# Tuning a nanobody against a MarR family regulator

The target was a MarR family EPS-associated transcriptional regulator from Gammaproteobacteria.

Target sequence: MSDERRYRLLKLLCEQPQASQRQLSQALGISVGSLNYAVNALIDRGWVKANNFRNSRNKLAYAYLLTPSGIDAKARIAVRFLKRKMDEYEALEQEIAQLKAEVAEMNDRPSVNAHPPTDAARDDLSKTDAS

Starting nanobody, numbered sequentially along the chain: QVQLVESGGGLVQAGASLRLSCAASGSLLSGIFATVGWYRQAPGKQRELVAAILFQGGNTNYADSVKGRFTISRDRAKNMVYLQMNSLKPEDTAVYYCNFGLQDGDYSYESWGQGTQVTVSS

Co-folded model of the target and the binder:
């Protein structure tokens, strides 16, 4: 699991502690099976654990919350993810600059399909009343 | 979907111990809200929760009448759930059923084992 997906999952668990499996999987754009695998890996690492609570019908329910180790891990992952995004932004800036230069060079080329009617009209106008 | 097979029931004297086992199988066990538990039903009585465990998360839940005497546990590698029953009393006599439950928002799924008899004589 990538740092991006791991960070987004940890963030969602912080922000939406009562989200269902389907809600979490939809928010991440992954299957429920992939979500379950990801959360179970976080449980195994000790970064996430379940807490009991009573829902609105006074029935026992469960929420997955970050442990202190999970909070620390989320912070470290966030820093790595941010650095990667900043590097990607710099690379994209360079790529866009090069594409702009290439497009500018294409616009300077003579047109292969030049349209004669515009040139013929200018020629006709230039010949009026030279007398 | 989820198959459950109980074992370990029997006849014992008051004060004795028994360990019930539930072999579970099926892909829904990997669900983060999947719960496996034990219910019991004595003749003429309603089926009641004894103990439950959140299979992946490990959180447990016990009926008041069994707290301190019964311990539920699971082995995720073997897909097993156990109920260690200590200090058994005649009122613990019942058919014990393994139960799988998954509540995921509005979605729910439940499956039951066939049950194992526990009889505690005085």
């Amino acid at each position: 699991m990538s740092d991006e997906r791991r960070y987004r999952l940890l963030k969602l668990l912080c922000e939406q502690p009562q989200a269902s499996q389907r809600q979490l999987s939809q928010a991440l754009g992954i299957s429920v099976g992939s979500l379950n695998y990801a959360v179970n890996a976080l449980i195994d690492r000790g970064w996430v654990k379940a807490n009991n609570f009573r829902n609105s019908r006074n029935k026992l329910a469960y929420a997955y919350l970050l442990t202190p180790s999970g909070i620390d891990a989320k912070a470290r992952i966030a820093v790595r993810f941010l650095k990667r995004k900043m590097d990607e932004y710099e690379a994209l800036e360079q790529e866009i600059a090069q594409l702009k230069a290439e497009v500018a060079e294409m616009n300077d080329r003579p047109s292969v399909n030049a349209h004669p009617p515009t040139d013929a009209a200018r020629d006709d106008l230039s010949k009026t009343d030279a007398s | 979907q989820v198959q459950l097979v109980e074992s370990g029931g029997g006849l014992v004297q008051a004060g004795a111990s028994l360990r019930l086992s539930c072999a579970a199988s099926g892909s829904l066990l990997s669900g983060i809200f999947a719960t496996v538990g034990w219910y019991r039903q004595a003749p003429g009585k309603q089926r009641e929760l004894v103990a439950a465990i959140l299979f992946q998360g490990g959180n447990t839940n016990y009926a008041d009448s069994v707290k301190g005497r019964f311990t539920i546990s699971r082995d995720r590698a073997k897909n097993m759930v156990y109920l260690q029953m200590n200090s058994l009393k005649p009122e613990d006599t019942a058919v014990y059923y393994c139960n799988f439950g998954l509540q995921d928002g509005d979605y729910s799924y439940e499956s039951w084992g066939q049950g194992t008899q526990v009889t505690v004589s005085s």

Every structure and binding outcome here came from computational prediction, not from measurement.

## CDR1 and CDR3 around the target's Gln21

Gly31Ser was expected to leave binding about as it was. In CDR1, the glycine had only grazed the target's Gln21 and Asn36, whereas serine hydrogen-bonded to Gln21. The binder's Gln103 also picked up contacts, but its Ile32 lost a backbone hydrogen bond to Gln21, so gains and losses may have cancelled. The starting design remained the reference, the best design so far.

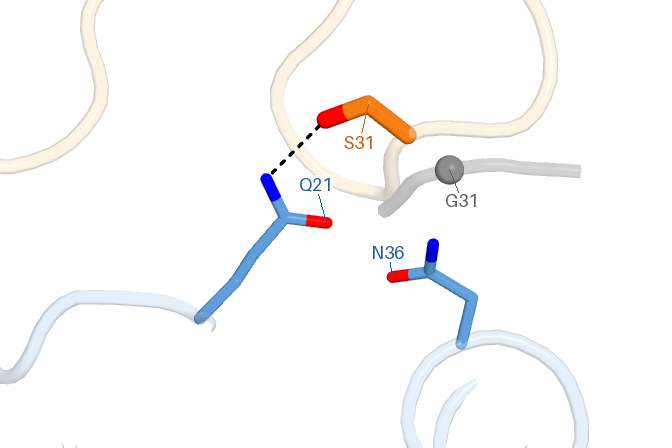
Gly31Ser beside the target's Gln21 and Asn36, with the old side chain in gray, the new one in orange and target residues in blue. These views use one predicted model apiece and draw its polar contacts as dashes; the discussion ignores those that don't recur across predictions.

Swapped into the reference, Gly31Ala severely impaired predicted binding. No reliable complex emerged, leaving no contacts to explain why alanine fared so much worse than serine. Its methyl group may have taken up room near the target's Gln21 without offering a hydrogen bond in return.

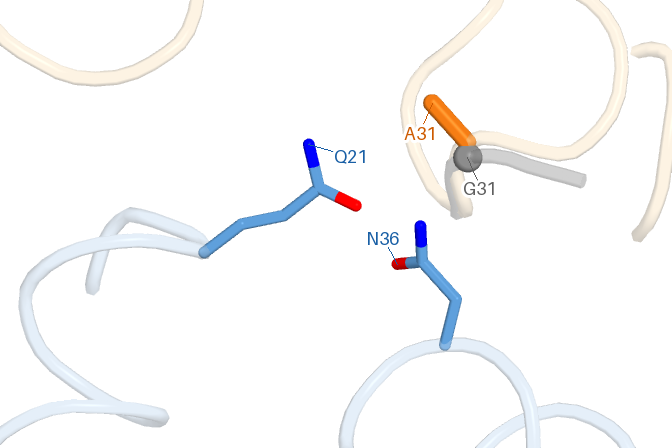
Gly31Ala near the target's Gln21 and Asn36.

Incorporating Asp104Leu was predicted to reduce affinity sharply. This CDR3 aspartate had hydrogen-bonded to the backbone and side chain of the target's Gln21 and formed a salt bridge with Arg22. A leucine side chain can do neither, which may be why the variant found no convincing placement.

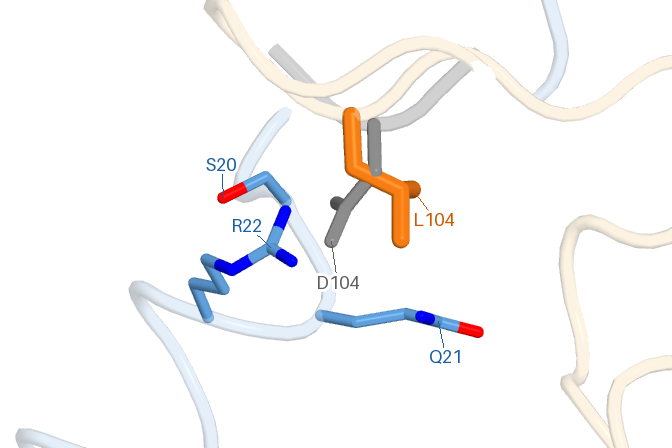
Asp104Leu laid onto the reference's pose, with the target's Ser20, Gln21 and Arg22.

## CDR2 and the helix around the target's Asn40

With Gln56Leu, the modelled interface was likely better than the reference's. The CDR2 glutamine had rested against the target's Asn40, while leucine also reached Asn36 and Val39, suggesting that this stretch of helix suited a nonpolar partner. The binder's Ile32 gained contact with the target's Leu35 too. The improvement came despite the loss of two salt bridges, from the binder's Arg76 to Asp44 and from its Asp104 to Arg22. This variant became the reference.

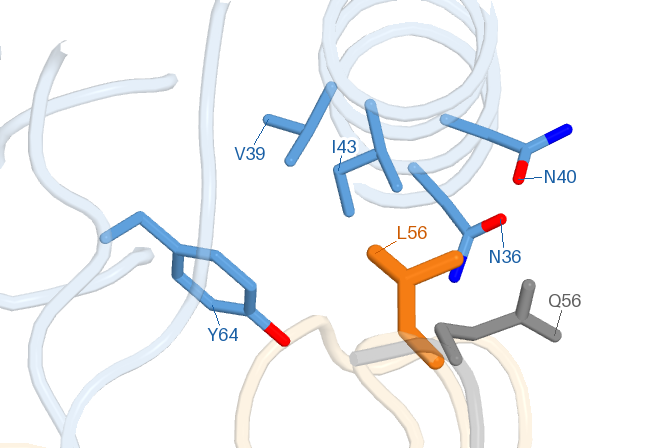
Gln56Leu with the target's Asn36, Val39, Asn40, Ile43 and Tyr64.

## The loops facing the target's Ser20 and Gln21

Phe33Asn gave a binder predicted to be far looser than the reference. The CDR1 phenylalanine had nestled against the target's Ser20, Gln21, Tyr62 and Tyr64. Asparagine only brushed the last three, and was probably too small and polar to replace a ring lying against two tyrosines.

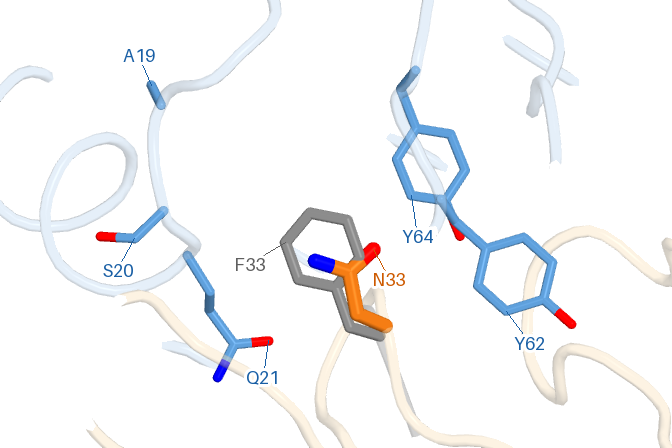
Phe33Asn with the target's Ser20, Gln21, Tyr62 and Tyr64.

Phe33Leu was expected to weaken binding greatly, and it yielded no dependable pose. Since leucine is also hydrophobic, the site apparently needed the size or flat aromatic face of phenylalanine as well.

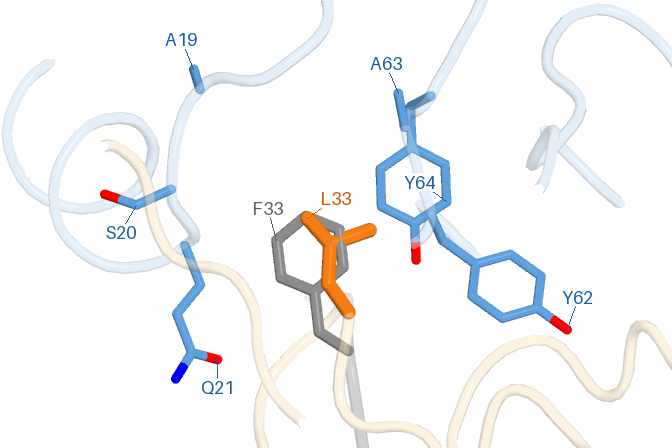
Phe33Leu with the target's Ser20, Gln21, Tyr62 and Tyr64.

Placed in the reference, Asp104Tyr badly impaired modelled binding. The aspartate had still been touching the target's Gln21 and hydrogen-bonding to its backbone, while the variant could not be placed with confidence. A bulky ring was plausibly a poor substitute for a compact hydrogen-bond acceptor.

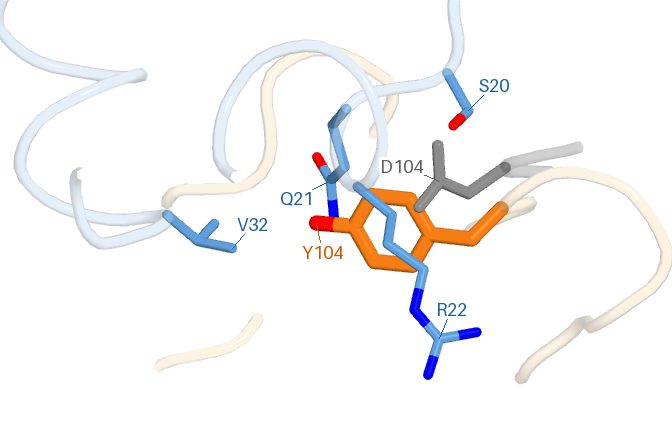
Asp104Tyr laid onto the reference's pose, with the target's Ser20, Gln21 and Arg22.

## CDR2 beside the target's Ile43

Introducing Gly57Ala was predicted to boost affinity. Both residues made only glancing contact with the target's Ile43, Ala50 and Tyr64, so direct packing did not explain the gain. Elsewhere, the binder's Asn61 gained hydrogen bonds to the target's Asn52 and Tyr62, and its Asp104 settled against Ser20. Alanine is less flexible than glycine and may have steadied CDR2. The variant became the reference.

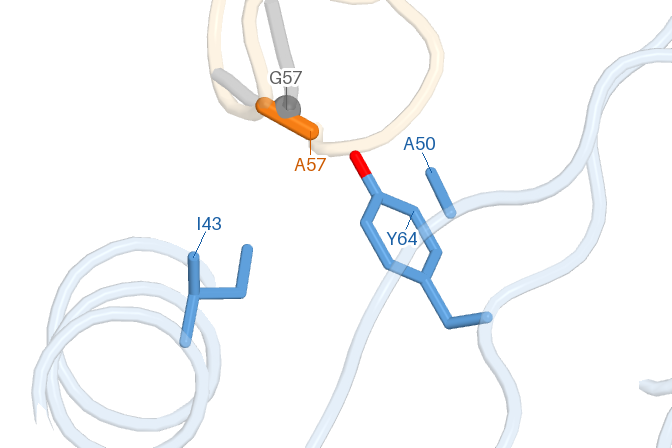
Gly57Ala near the target's Ile43, Ala50 and Tyr64.

For Leu56His+Thr60Tyr, the computed interface was likely worse than the reference's. Histidine hydrogen-bonded to the target's Asp44 and the backbone of Asn40, and kept leucine's contacts with Asn40 and Ile43, but gave up Asn36 and Val39. Binder position 60 held its backbone hydrogen bond to the target's Asn52 with either residue. Lost nonpolar packing may have outweighed the new polar bonds, though neither mutation was tested alone.

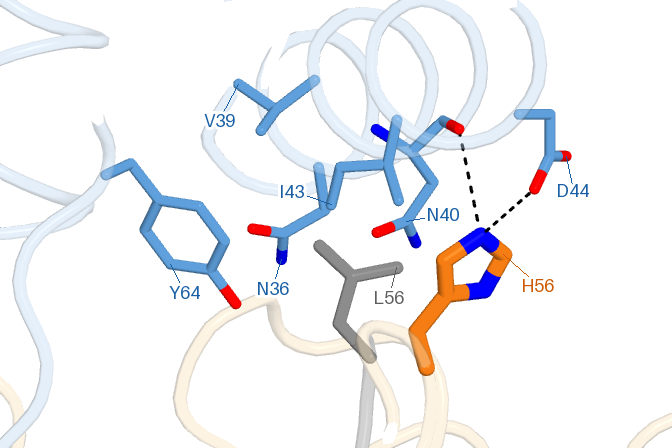
Leu56His with the target's Asn36, Val39, Asn40, Ile43 and Asp44.

## CDR1 between the target's Gln21 and Tyr64

Gly31Asn+Val36Ile produced a binder predicted to be tighter than the reference. Asparagine leaned on the target's Gln21, which glycine had scarcely reached, while binder position 36 made no consistent target contact before or after. The binder's Gln103 gained a hydrogen bond to the target's Asn55 and contacts with Lys59 and Ala61, although CDR2 shed a few contacts. The same Gln103 contacts had appeared with Gly31Ser without any benefit, so they may not be the whole explanation. Neither mutation could be credited alone, and both were carried into the new reference.

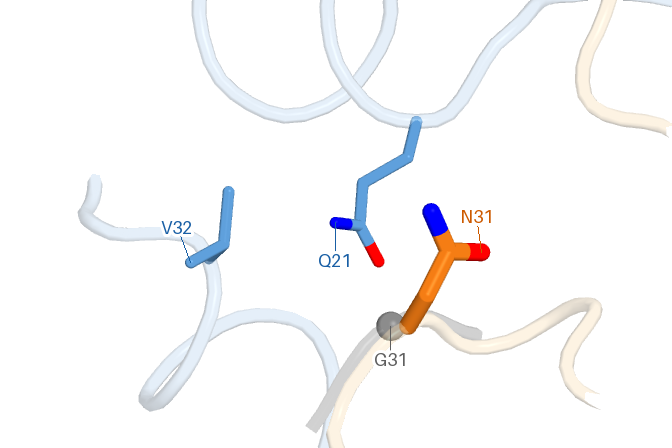
Gly31Asn with the target's Gln21 and Val32.

Ile32Pro was expected to weaken binding drastically. The isoleucine had tucked against the target's Leu35, Asn36, Val39 and Tyr64, while its backbone hydrogen-bonded to Gln21 and Tyr64. Proline has no backbone NH, restricts the loop and offers a different shape for packing, any of which could account for the lack of a trustworthy pose.

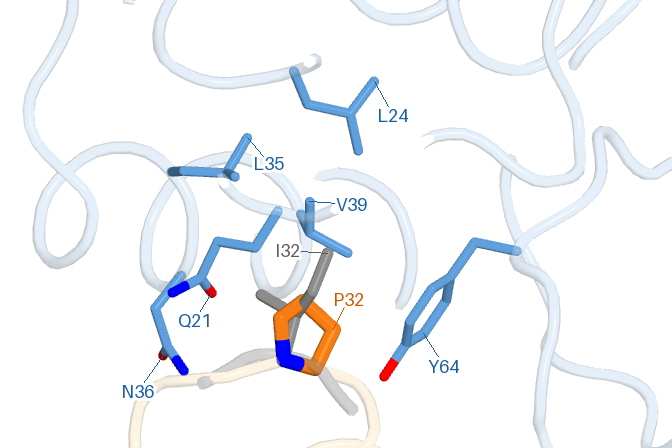
Ile32Pro laid onto the reference's pose, with the target's Gln21, Leu35, Asn36, Val39 and Tyr64.

Swapped in together, Ile32Asp+Asp104Leu heavily impaired predicted binding, and no credible complex formed. The pair replaced a residue in a largely nonpolar patch with a charged one, and removed the aspartate bonded to the target's Gln21 backbone. Asp104Leu had already been very damaging alone, so the cost of Ile32Asp could not be separated out.

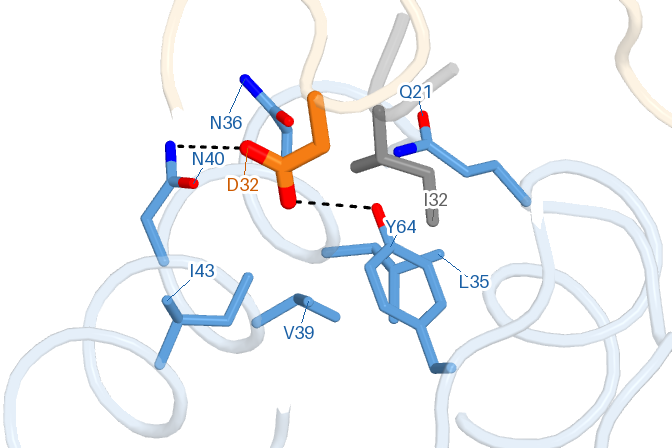
Ile32Asp with the target's Gln21, Leu35, Asn36, Val39 and Tyr64.

Incorporating Ile32His+Asp106Gln was predicted to reduce affinity steeply, again without a settled pose. In CDR3, Asp106 had only skimmed the target's Arg57, whereas Ile32 was closely surrounded. A polar ring fitting poorly against the target's Leu35 and Val39 seemed the likelier cause, but the mutations were not tested separately.

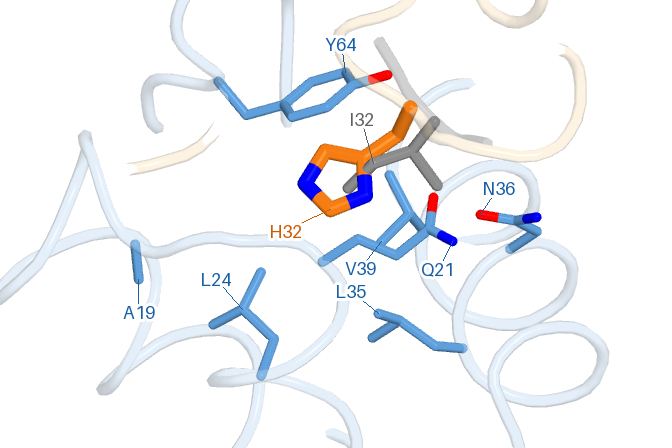
Ile32His with the target's Gln21, Leu35, Asn36, Val39 and Tyr64.

## Either side of the target's Ser20

With Asp104Tyr, now tried in the updated reference, the modelled interface was likely far worse. Tyrosine kept the contact with the target's Ser20 but lost aspartate's hydrogen bond to the Gln21 backbone. The binder's Phe33 also slipped away from Gln21, and its Arg76 lost a hydrogen bond to Asn40. A new salt bridge from the binder's Glu110 to the target's Lys59 evidently did not compensate.

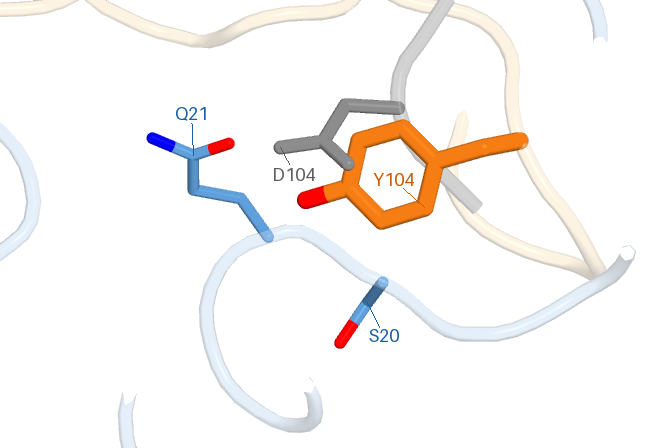
Asp104Tyr with the target's Ser20 and Gln21.

Phe33Leu, retested in the same reference, gave a binder predicted to be much looser. Phenylalanine had still bridged the target's Ser20, Gln21, Tyr62 and Tyr64, and leucine again produced no reliable complex. The gains elsewhere had apparently not made the ring dispensable.

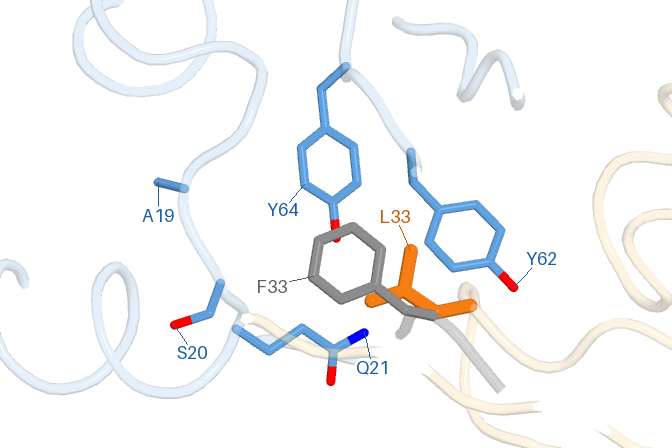
Phe33Leu in the updated reference, with the target's Ser20, Gln21, Tyr62 and Tyr64.

## What this target wants from a binder

The best design overall was Gly31Asn+Val36Ile+Gln56Leu+Gly57Ala. It had a confidently modelled interface and was predicted to bind far better than the starting nanobody.

Final sequence: QVQLVESGGGLVQAGASLRLSCAASGSLLSNIFATIGWYRQAPGKQRELVAAILFLAGNTNYADSVKGRFTISRDRAKNMVYLQMNSLKPEDTAVYYCNFGLQDGDYSYESWGQGTQVTVSS

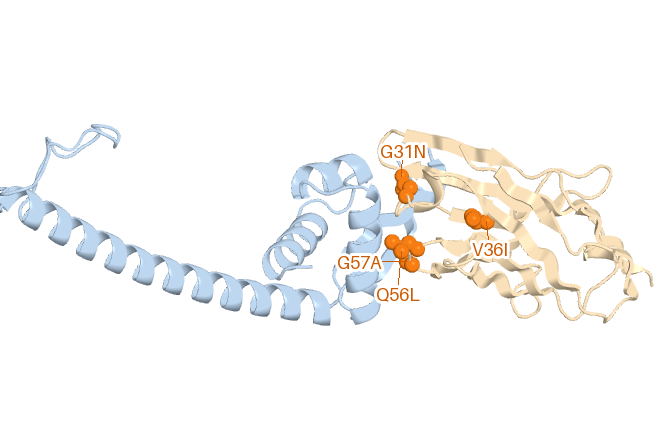
The whole final complex, with the target in pale blue, the binder in pale orange and the side chains that differ from the start as orange spheres.

The predictions favored an interface built on three binder residues. Ile32 supplied a branched, nonpolar side chain for the target's Leu35, Val39 and Tyr64, along with backbone hydrogen bonds. Phe33 laid an aromatic ring against Tyr62 and Tyr64, and Asp104 offered a small acceptor to the Gln21 backbone.

Around that core, they favored nonpolar leucine at binder position 56, facing the target's Val39, Asn40 and Ile43, and alanine over glycine at 57. Binder position 31 tolerated polar serine, and asparagine there was favored together with isoleucine at 36.

The predictions argued against alanine at 31, smaller nonaromatic residues at 33, and leucine or tyrosine at 104. They also disfavored proline at 32 and, less certainly, charged or polar residues there. Extra hydrogen bonds or salt bridges did not reliably help when close packing was lost along the way.